Editing a nanobody against a Ruminococcus Spo0A C-terminal domain-containing protein

Target, the Ruminococcus sporulation initiation factor Spo0A C-terminal domain-containing protein (possibly a single domain of it): MKKVTEAEVYKLLVRIGVSAGYTGIDYIIRAVFAINAGKVDNLGEVYDIIAKEDNIKSGAVERNIRTAINRAYEHRPRIFSELFSIDSKPTNKLFIYAVVNYFRYGKVGKA

Starting nanobody, numbered sequentially along the chain: QVKLQESGGGLVQPGESLTLSCAVSVRLSDFFRVGWYRQAPGKQREMVASITLSGRTKYLDSVKGRFTVSRDNTKNTVKLQMNSLKPEDTAIYYCNAKESSWYETYDYWGQGTQVTVSS

The two are predicted to dock like this:
């Protein structure tokens, strides 16, 4: 079983085009870890936790994540298809769960 | 295997500056969050500053605007620039690297470096 760290998730996100310079990458990593831990029932709860920790609104968390994902998809749609079988602009939920499953079950289509 | 070594501490006058440096024996880019904690005599260890791979920083409220944390992933160093030092900043300063995985979180600590601001 591979050891999955925050640094490994970060490196994947940068590789697929999520900008290191935006707050959204940090929120995506925190969401991936929260969903994997099973301590939340849905992404809305994740946004609330992050918002409380960072003293901002949950809507701002959602928008930062959505913006980061949308920009990455627009720049590198092929890698989304290759790594996650995502063939159109994904929702936050679709993408975050795809990343969790990628690390849980290994890289699908890895050479 | 992972070793953190602080340097740059010392005795200074109020209002002066110090730069703390931390040399990390492994690739710094393997740590998403790194930073600095401090502990004054009789007090609990407290987070002073942290920085992520994405460049996002957090600071203790009492040091905001005076302290700046940075990381150089090519030189495997973490730095803390401390300006406008006050007697209440007197403490042992510890470098920290946090390895958070799905199964466990482990904190690596340096041995600490003393910062003393005379009153």
């Amino acid at each position: 079983m591979k050891k999955v760290t925050e640094a490994e998730v970060y490196k994947l996100l940068v590789r697929i085009g999520v900008s290191a310079g935006y707050t959204g990458i940090d929120y995506i990593i925190r969401a991936v870890f929260a969903i994997n831990a099973g301590k939340v029932d849905n992404l809305g709860e994740v946004y609330d936790i992050i918002a409380k920790e960072d003293n901002i609104k949950s809507g701002a968390v959602e928008r930062n994540i959505r913006t980061a994902i949308n920009r990455a998809y627009e720049h590198r749609p092929r890698i989304f298809s290759e790594l996650f079988s995502i063939d159109s602009k994904p929702t936050n939920k679709l993408f975050i769960y795809a990343v969790v499953n990628y690390f849980r079950y290994g890289k699908v289509g890895k050479a | 295997q992972v070793k953190l070594q602080e340097s740059g501490g010392g005795l200074v006058q109020p209002g002066e500056s110090l730069t703390l440096s931390c040399a990390v024996s492994v690739r710094l880019s393997d740590f998403f969050r790194v930073g600095w904690y401090r502990q004054a005599p009789g007090k609990q260890r407290e987070m002073v500053a942290s920085i992520t791979l994405s460049g996002r920083t957090k600071y203790l409220d009492s040091v905001k605007g005076r302290f700046t944390v940075s990381r150089d992933n090519t030189k495997n160093t973490v730095k803390l620039q401390m300006n406008s030092l006050k007697p209440e900043d007197t403490a042992i300063y510890y470098c920290n690297a946090k390895e958070s995985s799905w199964y466990e979180t482990y904190d690596y600590w340096g041995q600490g470096t003393q910062v003393t601001v005379s009153s």

All structures and effects on binding were computed, and none was measured.

Trial 1 made p.Trp102Leu/p.Glu104Trp in CDR3 of the starting design, the first parent. Trp102 lay against target Val4, Phe33, Asn36, Phe103 and Arg104, and Glu104 formed a salt bridge with target Lys3. My read on the prediction was a large loss in affinity. Leu102 kept the backbone hydrogen bond to Val4 but packed only against Phe33 and Asn36. Trp104 leaned on Lys3 without pairing its charge, and binder Ser101 lost touch with that lysine. Leucine was probably too small for the patch, though either edit could have contributed.

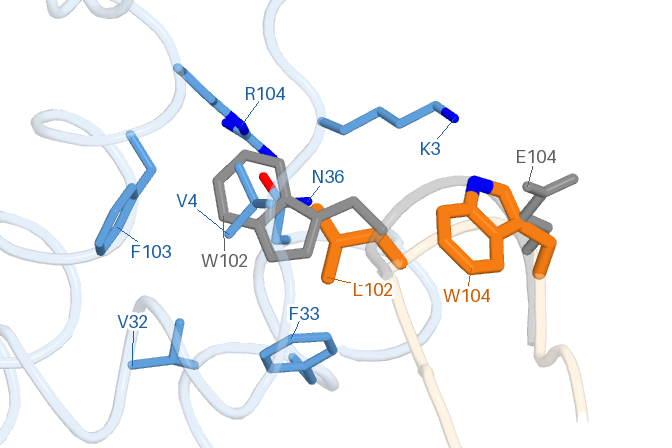
The p.Trp102Leu/p.Glu104Trp edits near target Lys3, Val4, Phe33 and Phe103, with old side chains gray, new ones orange and target residues blue. In every panel, a dashed line is a polar contact in that particular model; some don't hold up in repeat predictions, and the text doesn't count them.

Trial 2 made p.Leu53His/p.Ser101Tyr. Leu53, in CDR2, rested against target Ala7 and Tyr10, with a backbone hydrogen bond to the latter, while Ser101 touched target Lys3. The thing to know about this pair was that it greatly weakened the predicted interaction. No reliable complex emerged, so the cause could have been histidine's polarity, tyrosine's bulk or both.

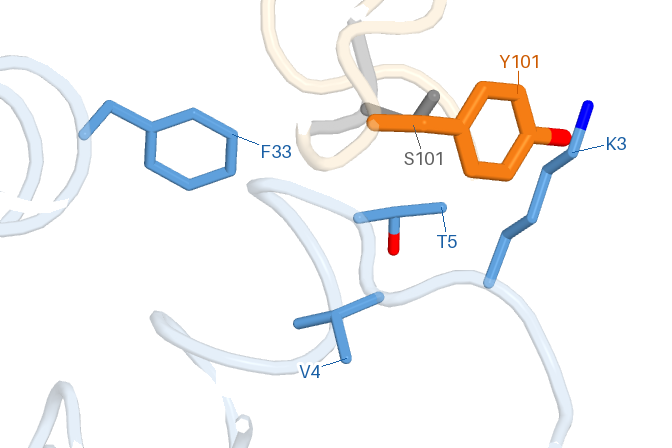
The p.Ser101Tyr edit beside target Lys3, Val4, Thr5 and Phe33.

Trial 3 made p.Leu53Val alone, at the same contact with target Ala7 and Tyr10. The model suggested that it severely hindered recognition, and could not place the binder with confidence. Valine is also hydrophobic, but shorter and branched nearer the backbone, so reach and shape probably mattered here.

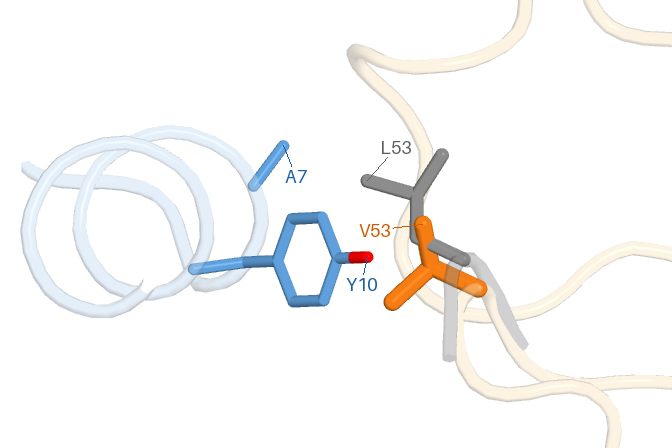
The p.Leu53Val edit beside target Ala7 and Tyr10.

Trial 4 made p.Ser29Asp/p.Trp102Tyr. Ser29, in CDR1, only grazed target Ala7 and Lys11, whereas Trp102 covered the patch around target Phe33. The pair appeared detrimental to predicted binding. Asp29 gained a backbone hydrogen bond with Lys11, but Tyr102 lost the one to target Val4 and no longer reached target Phe103 or Arg104. A single ring seemed unable to replace the broader indole.

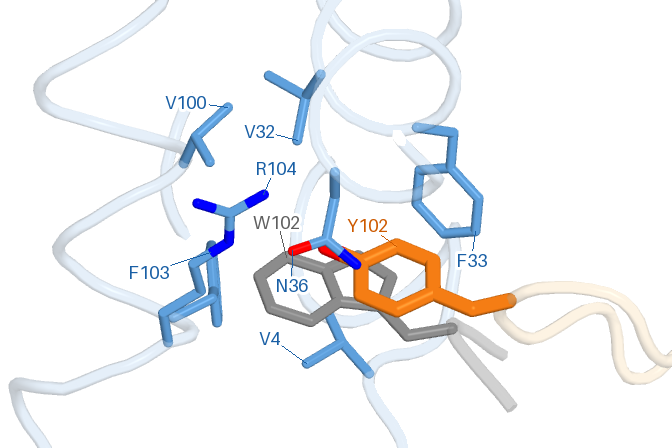
The p.Trp102Tyr edit among target Val4, Phe33, Asn36, Phe103 and Arg104.

Trial 5 made p.Phe32Trp/p.Arg56Gly. Phe32, in CDR1, sat against target Glu6, Tyr10 and Ile29. Arg56, in CDR2, formed salt bridges with target Asp26 and Asp54, close to the like-charged target Arg30. My read was a probable loss in modelled affinity. Trp32 kept the old contacts and added Asp26, while Gly56 made no lasting contact. Emptying position 56 was a plausible cause, though the larger ring was not tested separately.

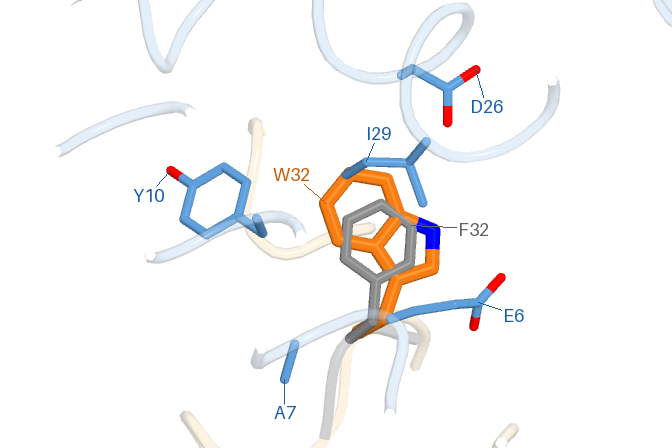
The p.Phe32Trp edit among target Glu6, Tyr10, Asp26 and Ile29.

Trial 6 made p.Leu53Met/p.Arg56Met, replacing the leucine against target Ala7 and Tyr10 and the arginine paired with target Asp26 and Asp54. These edits left the predicted interaction about where it was. Met53 still lay against Tyr10, and Met56 settled onto target Thr23, Asp26 and Tyr27. Binder Lys58 took over the Asp54 salt bridge, near target Arg30. That substitute pairing and methionine's reach may have offset the losses. The parent was kept.

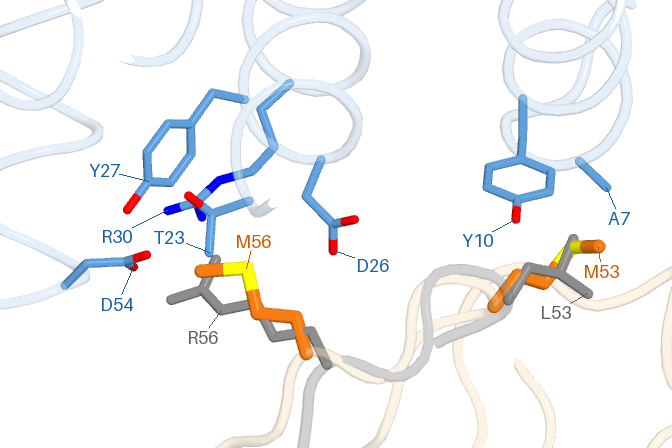
The p.Leu53Met/p.Arg56Met edits with target Tyr10, Thr23, Asp26, Tyr27 and Asp54.

Trial 7 made p.Phe32Tyr/p.Arg33Val in CDR1. Phe32 contacted target Glu6, Tyr10 and Ile29, and Arg33 only brushed target Asp26. The model suggested enhanced recognition, and this design became the parent. Tyr32 preserved the ring contacts and added a hydrogen bond to Asp26, while Val33 just skimmed Glu6. Elsewhere, binder Glu104 lost its salt bridge and binder Asp30 came near the like-charged target Glu8. The new hydroxyl offered a likely explanation, but neither edit was isolated.

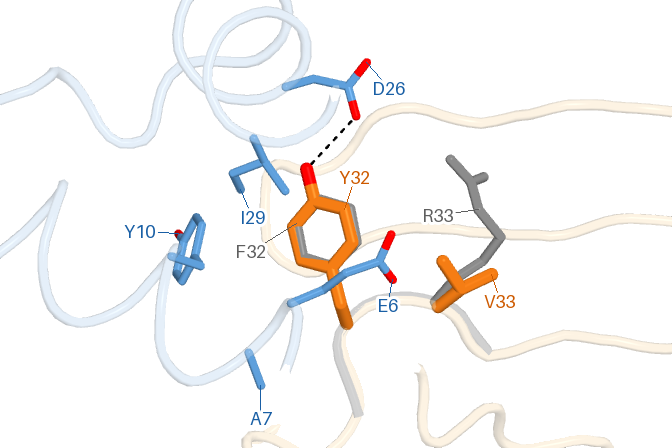
The p.Phe32Tyr/p.Arg33Val edits near target Glu6, Tyr10, Asp26 and Ile29.

Trial 8 made p.Tyr32Arg/p.Val33Ile. Tyr32 combined ring packing with its bond to target Asp26, and Val33 hardly met target Glu6. The pair appeared highly detrimental in the prediction, which gave no dependable binding arrangement. Arginine might suit the nearby acids, but it probably made a poor substitute for a ring against target Tyr10 and Ile29.

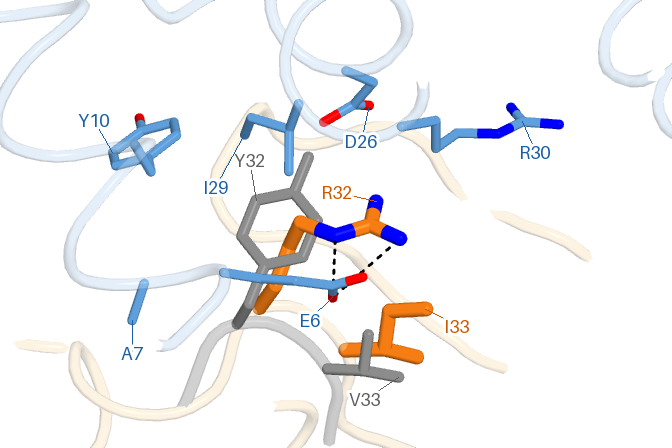
The p.Tyr32Arg/p.Val33Ile edits near target Glu6, Tyr10, Asp26, Ile29 and Arg30.

Trial 9 made p.Phe31Tyr at a CDR1 residue in marginal contact with target Ala7. My read was no real difference in predicted affinity, and the parent stayed. Tyr31 was equally peripheral, and its hydroxyl apparently found no partner on the target.

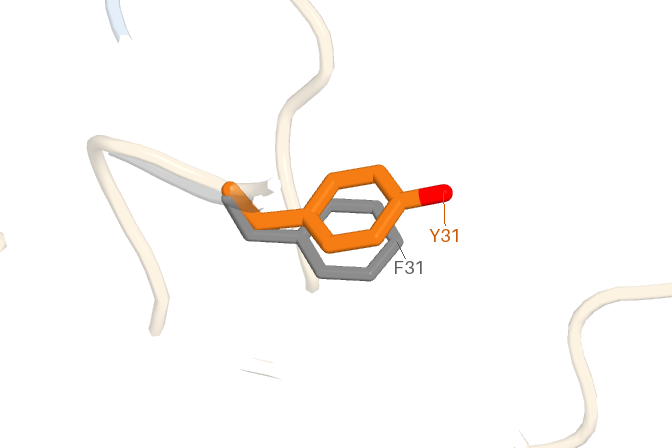
The p.Phe31Tyr edit, with no target residue close enough to draw.

Trial 10 made p.Leu53Ala/p.Tyr103Trp. Leu53 lay against target Ala7 and Tyr10, and Tyr103, in CDR3, scarcely reached target Lys2. Together the edits sharply weakened the predicted interaction, leaving the binder's placement uncertain. As with valine, a shortened side chain at 53 was the likelier cause.

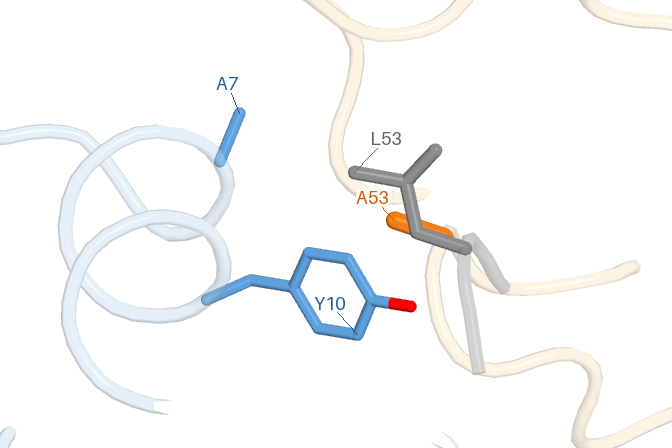
The p.Leu53Ala edit, laid onto the parent's pose, beside target Ala7 and Tyr10.

Trial 11 made p.Ser100Lys in CDR3, where the serine touched target Glu6 and shared a backbone hydrogen bond with it. The model suggested improved recognition, and the edit was carried forward. Lys100 retained both interactions and extended to target Phe33, and binder Glu104 regained its salt bridge with target Lys3. The long aliphatic stem probably supplied useful packing. A positive charge may also have suited Glu6, although no salt bridge appeared there.

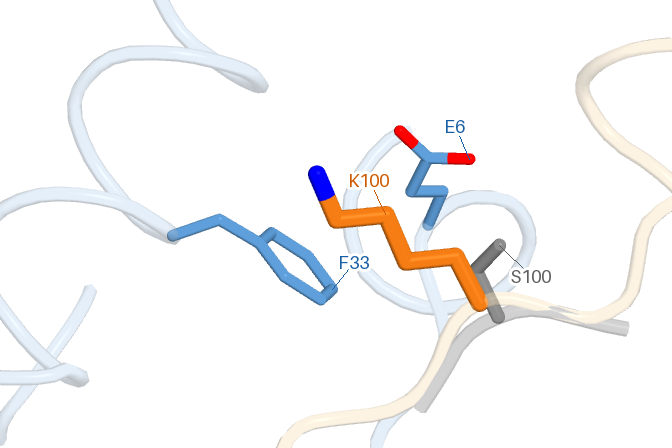
The p.Ser100Lys edit beside target Glu6 and Phe33.

Trial 12 made p.Tyr32Arg/p.Leu53Ser, replacing two residues that both leaned on target Tyr10. The pair appeared very damaging to predicted binding, and no trustworthy complex was obtained. Exchanging a ring and a hydrophobic chain for polar groups probably stripped the packing from this stretch of target helix.

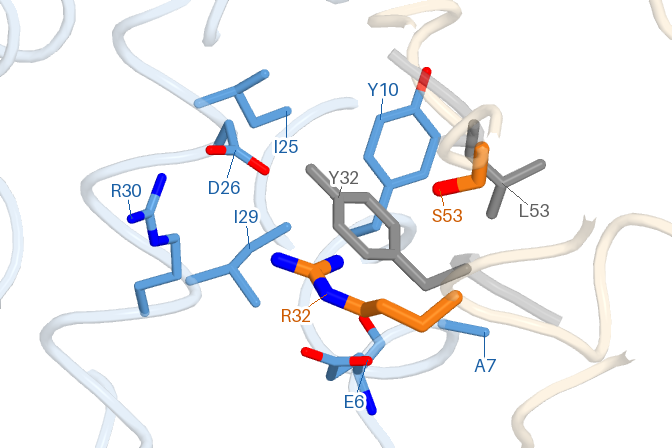
The p.Tyr32Arg/p.Leu53Ser edits, laid onto the parent's pose, near target Ala7, Tyr10, Asp26 and Ile29.

Trial 13 made p.Glu104Asp, shortening the acid paired with target Lys3. My read was essentially unchanged predicted affinity, and the parent was retained. Asp104 held no persistent target contact, so that salt bridge seemed dispensable, perhaps because binder Glu99 could also pair with Lys3. This pointed further toward Trp102 as the main loss in trial 1.

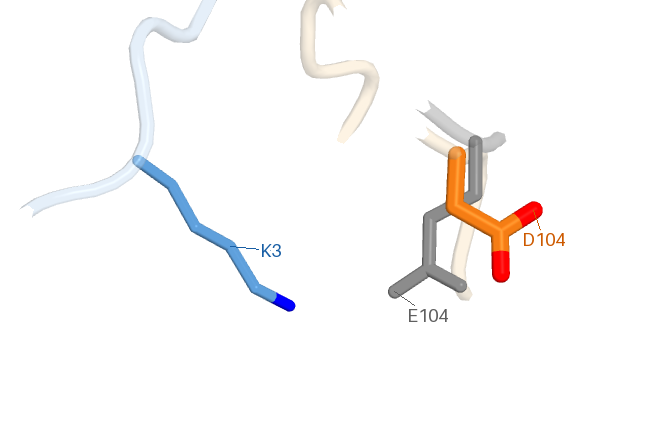
The p.Glu104Asp edit beside target Lys3.

Trial 14 made p.Ser29Tyr/p.Tyr103Glu. Ser29 only grazed target Ala7 and Lys11, and Tyr103 by then had no stable target contact. The pair strengthened the predicted interaction and became the parent. Tyr29 lay against target Tyr10 and Lys11, while Glu103 stayed clear of the target. The added aromatic packing was the likelier source, though an indirect effect of the new charge remained possible.

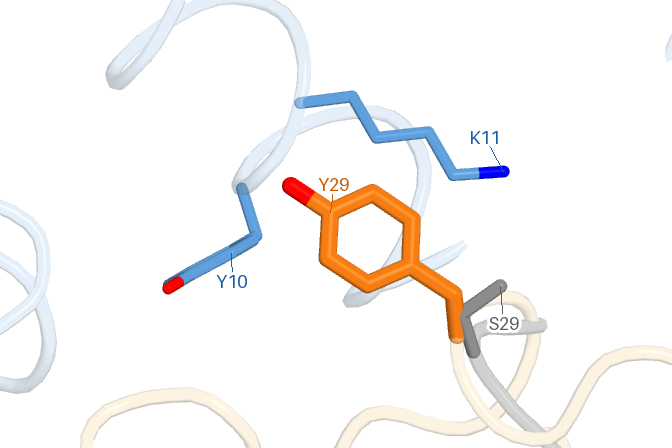
The p.Ser29Tyr edit beside target Tyr10 and Lys11.

Trial 15 made p.Tyr29Phe/p.Ser101Arg. Tyr29 rested on target Tyr10 and Lys11, and Ser101 on target Lys3 and Thr5. The model suggested badly hindered recognition and did not settle on a credible complex. Arginine may have crowded a tight spot and repelled Lys3, but the missing hydroxyl at 29 could not be excluded.

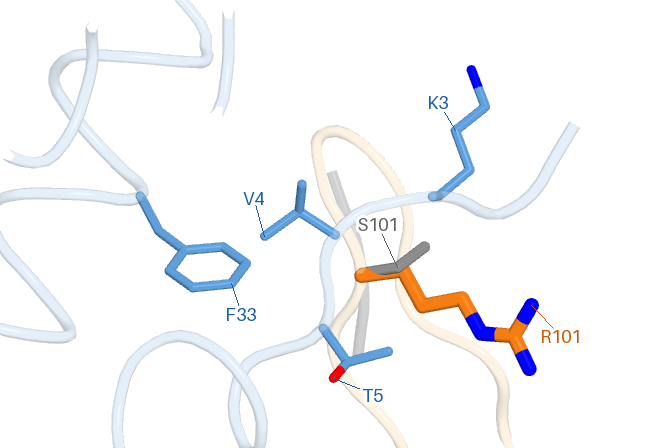
The p.Ser101Arg edit beside target Lys3, Val4, Thr5 and Phe33.

Trial 16 made p.Tyr32Gln/p.Ser54Leu. Tyr32 contacted target Glu6, Tyr10, Asp26 and Ile29. Ser54, in CDR2, lightly bordered target Tyr10, the Ala20 to Tyr22 loop, Ile25 and Asp26. The pair appeared strongly detrimental to predicted binding, with no reliable placement of the nanobody. Glutamine removed the ring, and leucine may have overfilled a confined space.

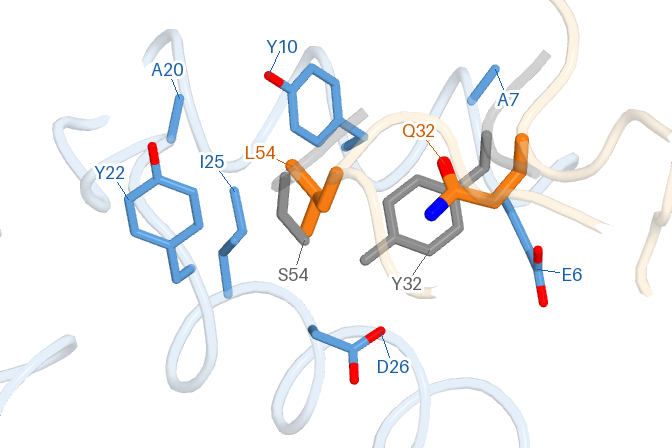
The p.Tyr32Gln/p.Ser54Leu edits among target Tyr10, Ala20, Tyr22, Ile25 and Asp26.

The best design overall came from trial 14 and carried p.Ser29Tyr/p.Phe32Tyr/p.Arg33Val/p.Ser100Lys/p.Tyr103Glu. It had a confidently modelled interface and far better predicted binding than the start.

Final sequence: QVKLQESGGGLVQPGESLTLSCAVSVRLYDFYVVGWYRQAPGKQREMVASITLSGRTKYLDSVKGRFTVSRDNTKNTVKLQMNSLKPEDTAIYYCNAKEKSWEETYDYWGQGTQVTVSS

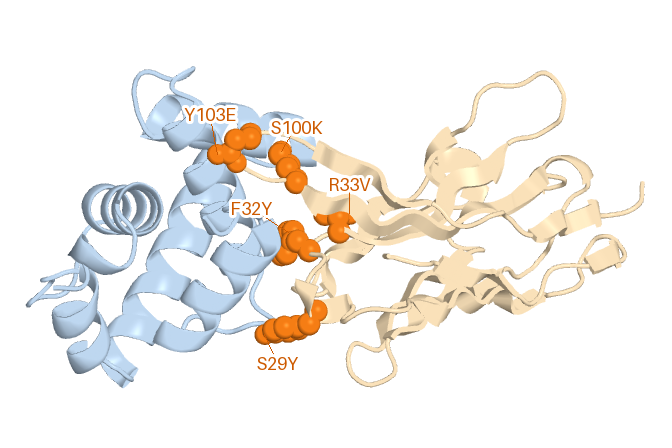
The whole final complex, with the target pale blue, the binder pale orange and side chains that differ from the start as orange spheres.

The predictions favored packing around target Tyr10: tyrosine at binder position 29, a ring at 32, preferably tyrosine bonded to target Asp26, and leucine or possibly methionine at 53. In CDR3 they favored Trp102 across the patch around target Phe33 and Phe103, and Lys100 reaching Phe33, both held by backbone hydrogen bonds. The final design also paired binder Asp30, Arg56 and Glu99 with target Lys11, Asp54 and Lys3, respectively, although a design with methionine at 56 fared about as well as its parent. Positions 31 and 104 tolerated conservative edits.

The predictions argued against short or polar residues at binder position 53, nonaromatic ones at 32, smaller ones at 102, glycine at 56, and bulk at 54 or 101. Of these warnings, only valine at 53 rested on an isolated edit.